Nanobody variants against ribosomal protein bS6

The target was small ribosomal subunit protein bS6 from Bacillota.

Target sequence: MKYEMLYLIDSSIAEDAREALIAKFEGLVASLGGKVLSTDKWGVKKLAYPIDYKSDAFYVLMTFEADGSSIKELDRVCGITDGVLRRMITKAN

Starting nanobody, numbered sequentially along the chain: QLQLVESGGGLVQAGGSMRLSCAASRNVLNLVVGWHRQAPGKQRELVAKILAFSAEYADSVKGRFTISRDNTKNTVYLQMNSLKVEDTAVYYCAAKRYSASEYYWGQGTQVTVSS

The predicted pose of the binder on its target:
Amino acid sequence: MKYEMLYLIDSSIAEDAREALIAKFEGLVASLGGKVLSTDKWGVKKLAYPIDYKSDAFYVLMTFEADGSSIKELDRVCGITDGVLRRMITKAN
Amino acid sequence: QLQLVESGGGLVQAGGSMRLSCAASRNVLNLVVGWHRQAPGKQRELVAKILAFSAEYADSVKGRFTISRDNTKNTVYLQMNSLKVEDTAVYYCAAKRYSASEYYWGQGTQVTVSS
């Protein structure tokens, strides 16, 4: 099944820390038996309202294939990872 | 399929205000949802969009228009203040998946600003 995860990274962390987060989630997909199809860095965007007192965030869109049973674990890990402000995982139609 | 139905258009005097509504057939939090407009003889142009947690506006409407949503009603709004005659157009609601290039379009609602 094809999925999209849109996640927002705190724009204030260093670029190498941001790249490590991106690599972490790509590796997590692989470790769960999935396959990353693309990772698209949209860059810093201004938020419509503050999130955790931040006014902007670095947007990343990861498109991947995975079994539906893997999505809960991906969501859980992303949700407890420092530096990730928000995430959303949806089926790609 | 996603269905989008616009409402709230009509006639308004310059300087006035109007709110457009875009009712979606399902939750659209996971989509890019926006308002586009097309004036007679002109190309359709983006007016405002919500992309996840960000809103973006065309320069011509910044400070006058506000896009918002109510996820409990699956509805996206465009609040239009300080309307000008040049805002006269058919306003279309549009939505797409983040990774897609193609939009789902509503039928449009006419906004006419008289001097």
């Amino acid at each position: 099944m094809k999925y999209e995860m849109l996640y927002l990274i705190d724009s204030s962390i260093a670029e190498d820390a941001r790249e490590a987060l991106i690599a972490k989630f790509e590796g997590l997909v692989a470790s769960l038996g999935g396959k990353v199809l693309s990772t698209d860095k949209w860059g810093v965007k201004k938020l419509a309202y503050p999130i955790d007192y931040k006014s902007d965030a670095f947007y990343v869109l990861m498109t991947f294939e995975a079994d539906g049973s893997s999505i809960k674990e991906l969501d859980r890990v992303c949700g407890i990872t420092d530096g990730v402000l928000r995430r959303m995982i949806t089926k790609a139609n | 399929q996603l269905q989008l139905v616009e409402s709230g258009g009509g006639l308004v005097q310059a300087g006035g205000s109007m709110r457009l509504s875009c009712a979606a057939s399902r939750n659209v939090l996971n989509l890019v949802v926006g308002w586009h407009r097309q004036a007679p003889g002109k190309q359709r142009e983006l007016v405002a969009k919500i992309l996840a947690f960000s809103a973006e506006y065309a320069d011509s409407v910044k400070g006058r228009f506000t896009i918002s949503r109510d996820n409990t009603k699956n509805t996206v709004y465009l609040q239009m203040n300080s309307l000008k005659v040049e805002d006269t157009a058919v306003y279309y609601c549009a939505a797409k998946r983040y990774s897609a290039s193609e939009y789902y379009w509503g039928q449009g609602t006419q906004v006419t600003v008289s001097s």

All structures and effects on binding described here came from computation, not from experiment.

Trial 1 made Y98→T in the binder's CDR3, and the predicted consequence for complex formation was a large loss. Y98 had rested against target W42, and with threonine there the binder could not be placed reliably on the target. A short, branched side chain probably could not replace the broad face of the ring. The starting design remained the parent sequence, the best so far and the basis for the next mutation.

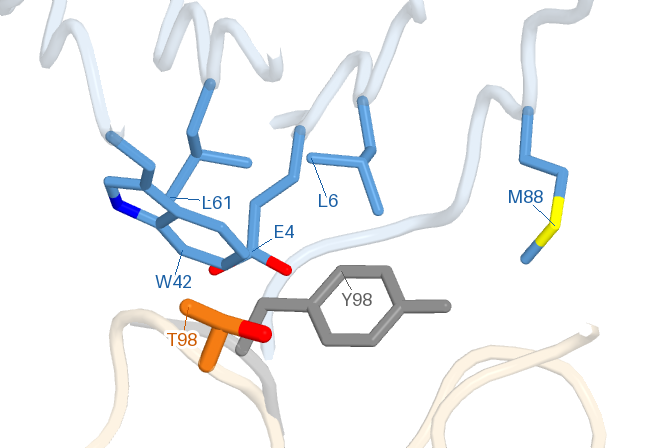
Y98→T laid onto the parent's pose, with the old side chain gray, the new one orange, and target E4, L6, W42, L61 and M88 blue. Throughout, dashed lines are the polar contacts of just the one model drawn; a bond that most other predictions lack is treated as absent in the text.

With L29→A and L51→T in trial 2, the parent sequence was predicted to remain much the better binder. In CDR1, L29 had touched target M88, while L51 in CDR2 had lain against target W42, K45 and Y59. No dependable model of the complex emerged. Both mutations removed hydrophobic surface, but their effects could not be separated.

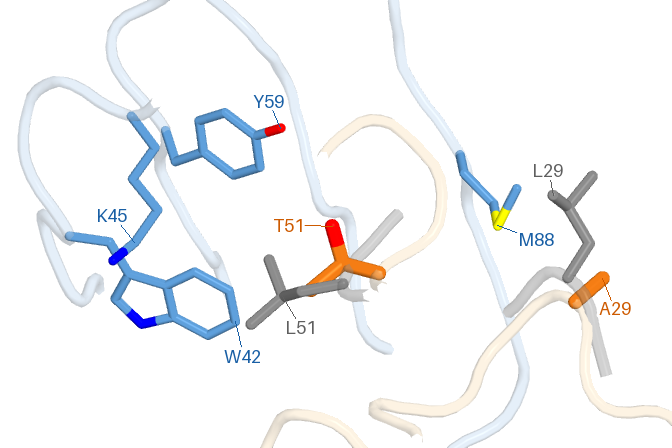
L29→A and L51→T, with target W42, K45, Y59 and M88.

Trial 3, F53→W with S99→A, was computed to bind far more tightly than the parent sequence. In CDR2, F53 had nestled among target L8, I51, R86 and M88. Tryptophan kept those contacts and the backbone hydrogen bonds to target A48 and Y59, and added packing against L6, Y59 and R87. Binder position 99 made no lasting contact before or after, so the larger ring seemed the likelier cause, although this trial did not isolate it. Both mutations were carried forward.

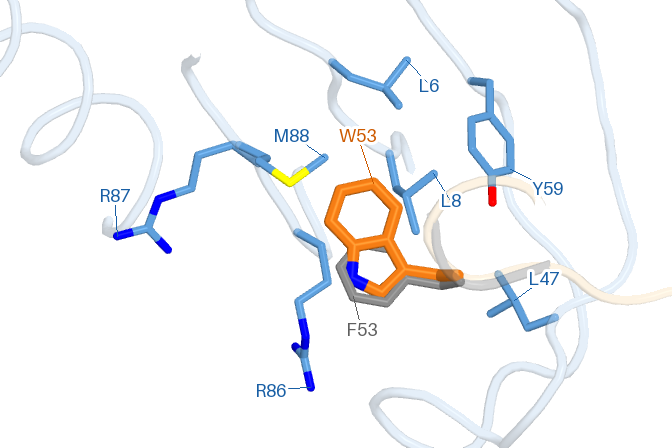
F53→W, with target L6, L8, Y59, R86, R87 and M88.

Trial 4 made S54→G in CDR2, with a large loss in predicted binding. Serine had hydrogen-bonded to the backbone of target K46 and, through both side chain and backbone, to target Y59. Glycine kept only the backbone bond to Y59, and nearby bonds rearranged, with binder L51 and W53 losing theirs to Y59 and A52 gaining one. The hydroxyl probably helped hold this loop against the target. S54 was retained.

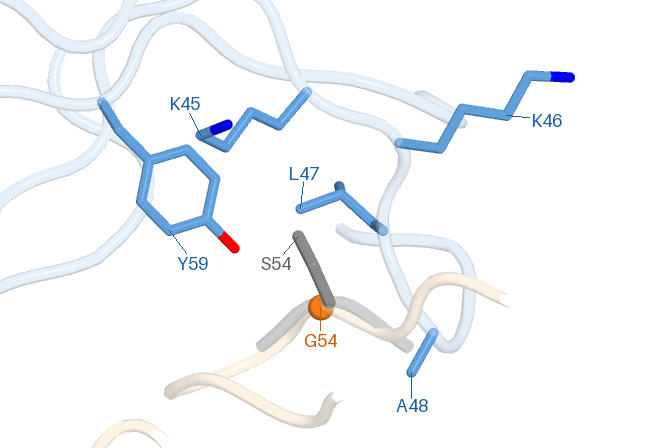
S54→G, with target K45, K46, L47, A48 and Y59.

With A55→M in trial 5, the parent sequence was predicted to be matched as a binder. A55 in CDR2 had only grazed target K46 and A48, and methionine reached far enough to lean on A48. That added contact apparently counted for little, and the mutation was not kept.

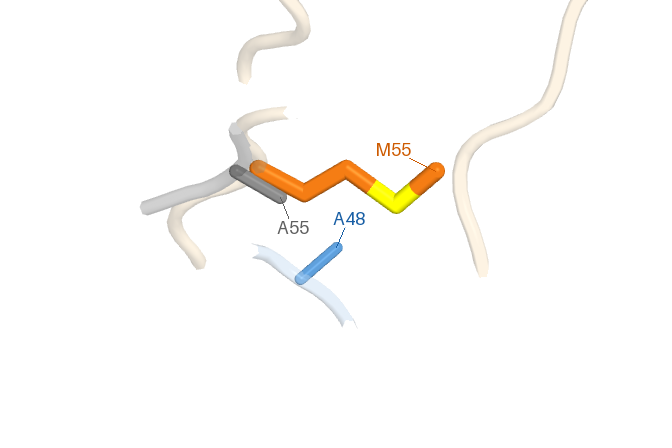
A55→M, with target A48.

Trial 6, N30→K in CDR1, was computed to be about level with the parent sequence. Asparagine had hydrogen-bonded to target E4 and T90 and touched L6, whereas lysine simply lay against T90. Among other shifts, binder R97 lost its salt bridge to target E4, while binder E56 gained one to target K45. The gains and losses may have cancelled, and N30 stayed.

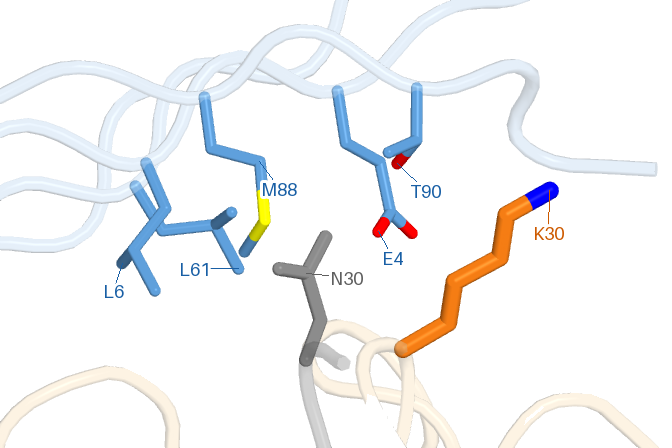
N30→K, with target E4, L6, L61, M88 and T90.

Trial 7 made A52→G in CDR2, and the predicted effect on binding was a gain. Alanine had sat against target Y59, while glycine only brushed L6 and Y59, so the contacts did not explain the improvement. Removing the methyl group may have eased crowding or allowed a more favorable backbone shape beside binder W53. G52 became part of the parent sequence.

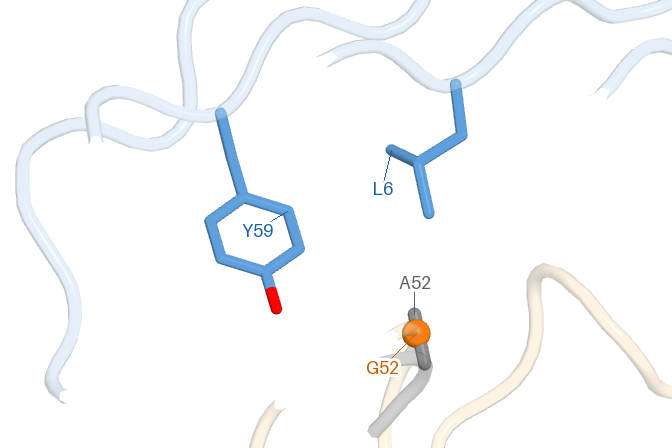
A52→G, with target L6 and Y59.

With G52→S in trial 8, the parent sequence was expected to be the better binder by a wide margin. Serine skimmed target L6 and Y59 just as glycine had, and binder S54 gained packing against Y59, which left no evident cause in the contacts. Since alanine and serine both fared worse than glycine, the position seemed to favor having no side chain. G52 was kept.

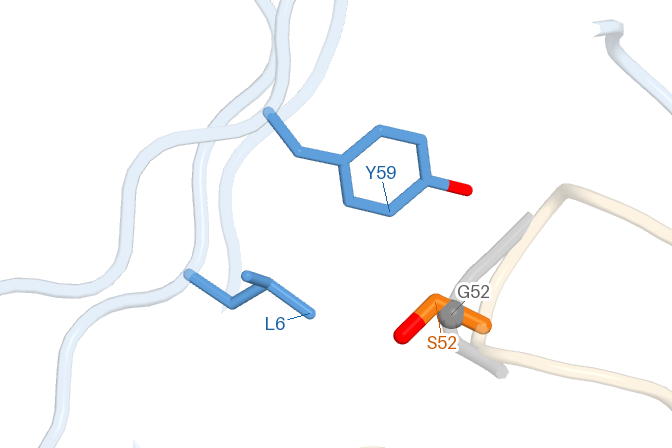
G52→S, with target L6 and Y59.

Trial 9, S54→W, was modelled as binding far more loosely than the parent sequence and was dropped. Serine had linked the backbone of target K46 with target Y59, and the tryptophan variant had no trustworthy bound arrangement. A bulky ring probably could neither fit that space nor reproduce the hydrogen bonds of a small hydroxyl.

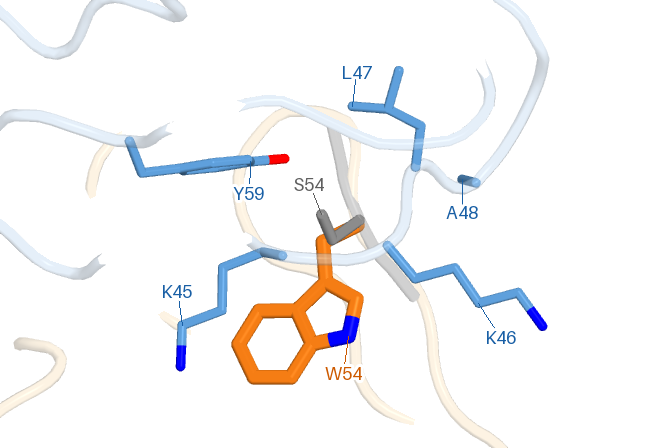
S54→W, with target K45, K46, L47, A48 and Y59.

Trial 10 combined N27→V with W53→E, and the predicted consequence was a large loss of binding. N27 in CDR1 had touched target T90, and W53 had covered the patch around target L6, L8, I51 and M88. The variant's position on the target was uncertain. Burying a carboxylate among these nonpolar groups would probably be costly even with target R86 nearby, though N27→V may also have contributed. Neither mutation was kept.

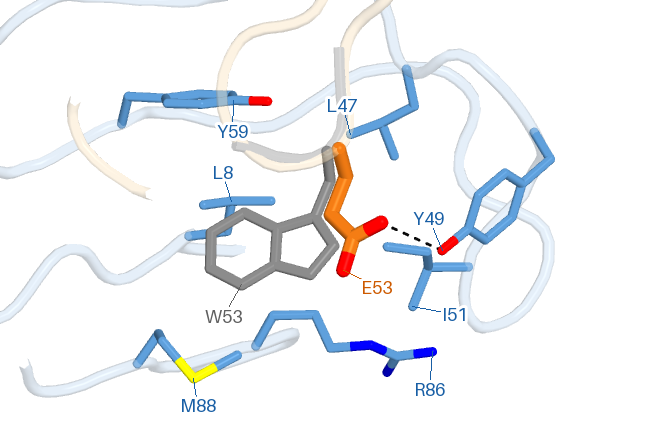
W53→E, with target L8, L47, Y49, I51, Y59, R86 and M88.

With N30→Y and R97→K in trial 11, the parent sequence stayed far ahead in predicted binding. N30 had hydrogen-bonded to target E4 and T90 and touched L61. Tyrosine lay against E4, L6 and T90 and hydrogen-bonded to T90 and the M88 backbone. In CDR3, R97 had formed a salt bridge with target E4, but lysine found no stable partner despite carrying the same charge. Losing the polar bonds to E4 may have outweighed the new contacts, although neither mutation could be blamed alone.

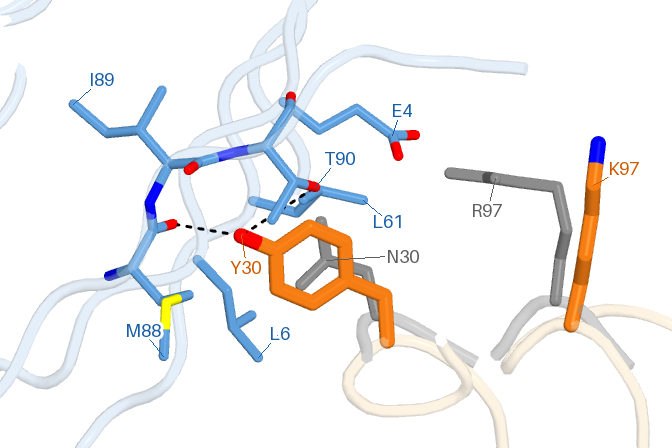
N30→Y and R97→K, with target E4, L6, L61, M88 and T90.

Trial 12, N30→G with S54→G, was computed to bind much more weakly than the parent sequence and was set aside. G30 gave up the hydrogen bonds to target E4 and T90 and scarcely reached W42, while G54 retained only its backbone bond to target Y59. Binder L29 gained a contact with target L6. S54→G had been damaging by itself in trial 4, so the result said little about N30→G.

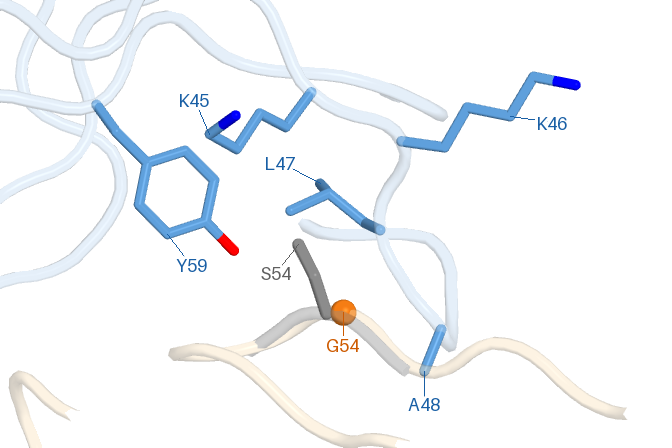
S54→G, with target K45, K46, L47, A48 and Y59.

Trial 13 made W53→F, and the predicted effect on complex formation was a large loss. Phenylalanine preserved the backbone hydrogen bonds and the packing against target L8, R86 and M88, but no longer packed against L6, I51, Y59 or R87. Because binder A99 was unchanged, this isolated position 53 and supported the inference that the wider tryptophan ring had driven the gain in trial 3. W53 stayed.

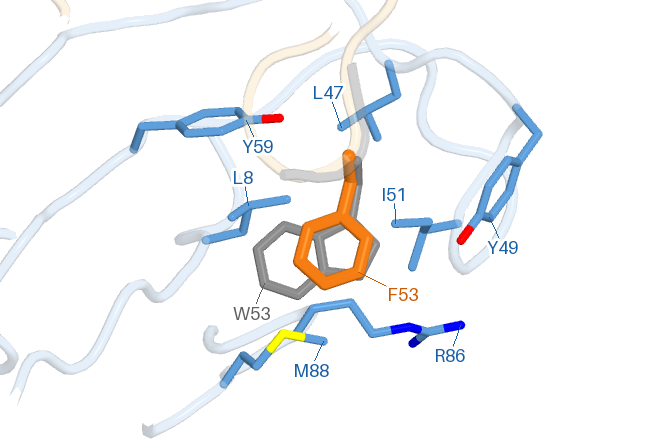
W53→F, with target L8, L47, Y49, I51, Y59, R86 and M88.

With Y98→L in trial 14, the parent sequence was predicted to bind far better than the variant and was retained. Tyrosine had lain against target W42 and K45 and hydrogen-bonded to K45. Leucine kept W42 but met L6 and L61 instead of K45, and binder N30 and R97 lost their bonds to target E4. Hydrophobic contact alone seemed insufficient here, since leucine, like threonine, lacked a flat ring carrying a hydroxyl at its far end.

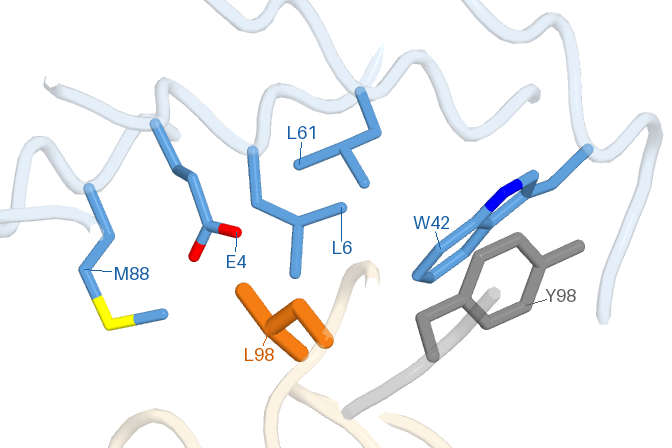
Y98→L, with the parent laid onto the variant's pose, beside target E4, L6, W42, L61 and M88.

Trial 15, W53→F with S54→G, was modelled as a far looser binder than the parent sequence and was not kept. No reliable complex was obtained in which to examine new contacts. Each mutation had been harmful alone, and together they presumably weakened both the packing around target L6 and I51 and the hydrogen bonding to target K46 and Y59.

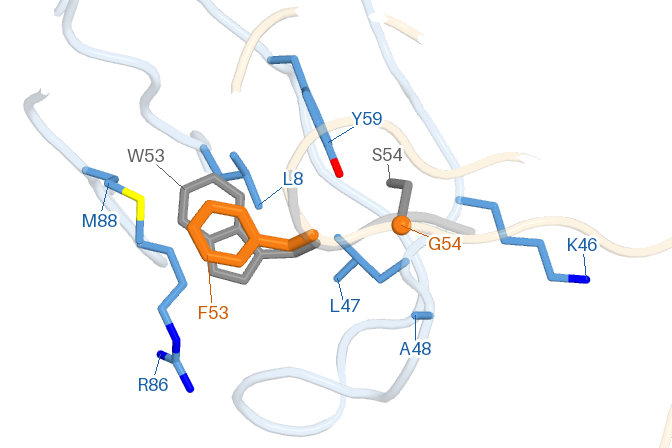
W53→F and S54→G, with target L8, K46, A48, Y59, R86 and M88.

Trial 16 made L29→F in CDR1, with a gain in predicted binding. Leucine had rested on target M88, and phenylalanine kept that contact while extending to target L6. Binder W53 touched both residues too, so the new ring probably covered more of the same hydrophobic patch. F29 joined the parent sequence.

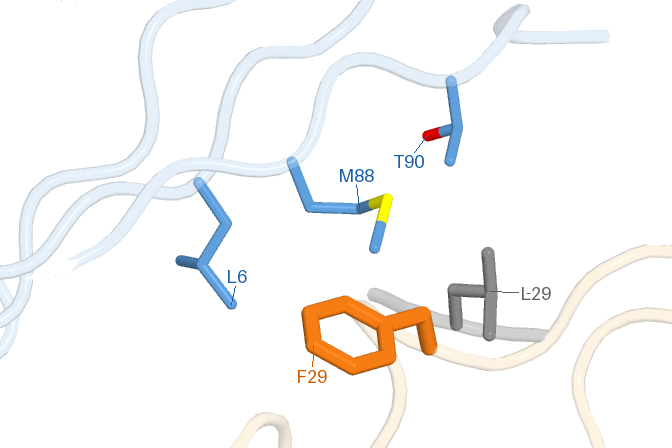
L29→F, with target L6, M88 and T90.

With S54→A in trial 17, the parent sequence was expected to remain much the stronger binder. Alanine kept the backbone bond to target Y59 and packed against it, and binder A55 gained contact with target A48, but the side-chain bonds to Y59 and the K46 backbone were gone. As alanine differs from serine only by the hydroxyl, this pointed to those bonds, more than added flexibility, as the cost of glycine too. S54 was retained.

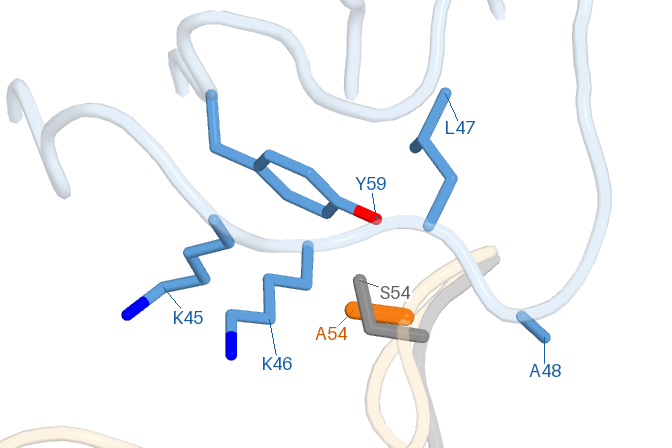
S54→A, with target K45, K46, L47, A48 and Y59.

Trial 18, R26→S in CDR1, was computed to be about as tight a binder as the parent sequence. Arginine had leaned on target N93, at the end of the modelled chain, and serine hardly reached it. That peripheral contact appeared to contribute little, and R26 was left in place.

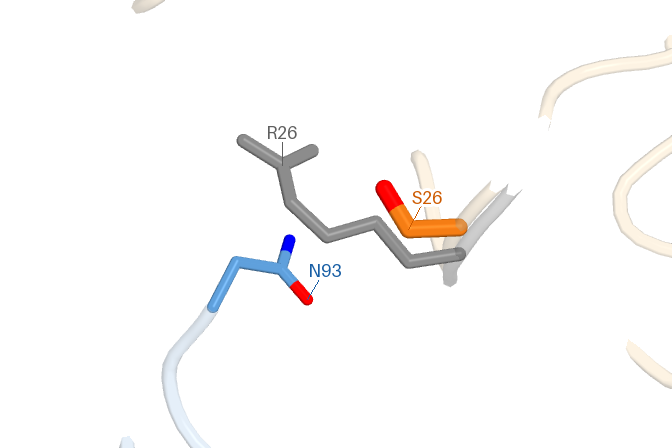
R26→S, with target N93.

Trial 19 paired G52→V with Y98→Q, and the predicted consequence was a large loss of binding. G52 had sat just within reach of target L6 and Y59, and Y98 had engaged target W42 and K45. The variant could not be positioned with any certainty. Valine may have strained or crowded CDR2, and glutamine removed an aromatic ring, but their shares of the loss were unknown. Neither was carried forward.

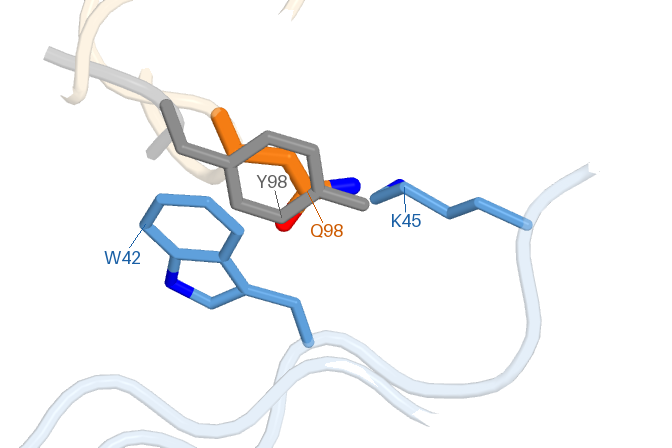
Y98→Q, with target W42 and K45.

The best design overall was the variant from trial 16, carrying L29→F, A52→G, F53→W and S99→A. It was predicted to bind far better than the starting nanobody, and its interface was modelled with confidence.

Final sequence: QLQLVESGGGLVQAGGSMRLSCAASRNVFNLVVGWHRQAPGKQRELVAKILGWSAEYADSVKGRFTISRDNTKNTVYLQMNSLKVEDTAVYYCAAKRYAASEYYWGQGTQVTVSS

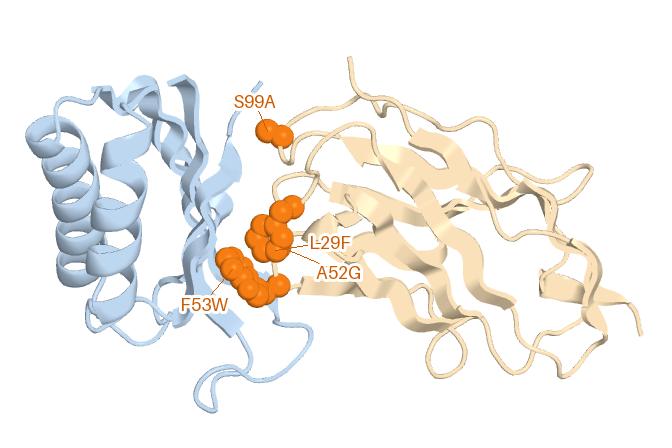
The whole final complex, with the target pale blue, the binder pale orange, and side chains that differ from the start as orange spheres.

The predictions favored a binder that covered the hydrophobic face of the target's strands with aromatic rings and secured it with hydrogen bonds. CDR2 carried much of the interface. Tryptophan at 53 spanned the patch around target L6, L8, I51 and M88, serine at 54 supplied a small hydroxyl for target Y59 and the K46 backbone, and glycine did best at 52. Outside that loop, the preferred residues were phenylalanine at 29, against target L6 and M88, and tyrosine at 98, against target W42 and K45. The best design also kept L51 against target W42 and K45, and N30 and R97 bonded to target E4, although L51 and R97 were never mutated alone and lysine was tolerated at 30.

The predictions argued against a smaller ring at binder position 53, a side chain at 52, loss of the hydroxyl or added bulk at 54, and nonaromatic replacements at 98. A negative charge at 53 also looked unfavorable, though it was tried only in a pair. The mutations at 26 and 55 made little difference, and added contacts alone did not guarantee better predicted binding.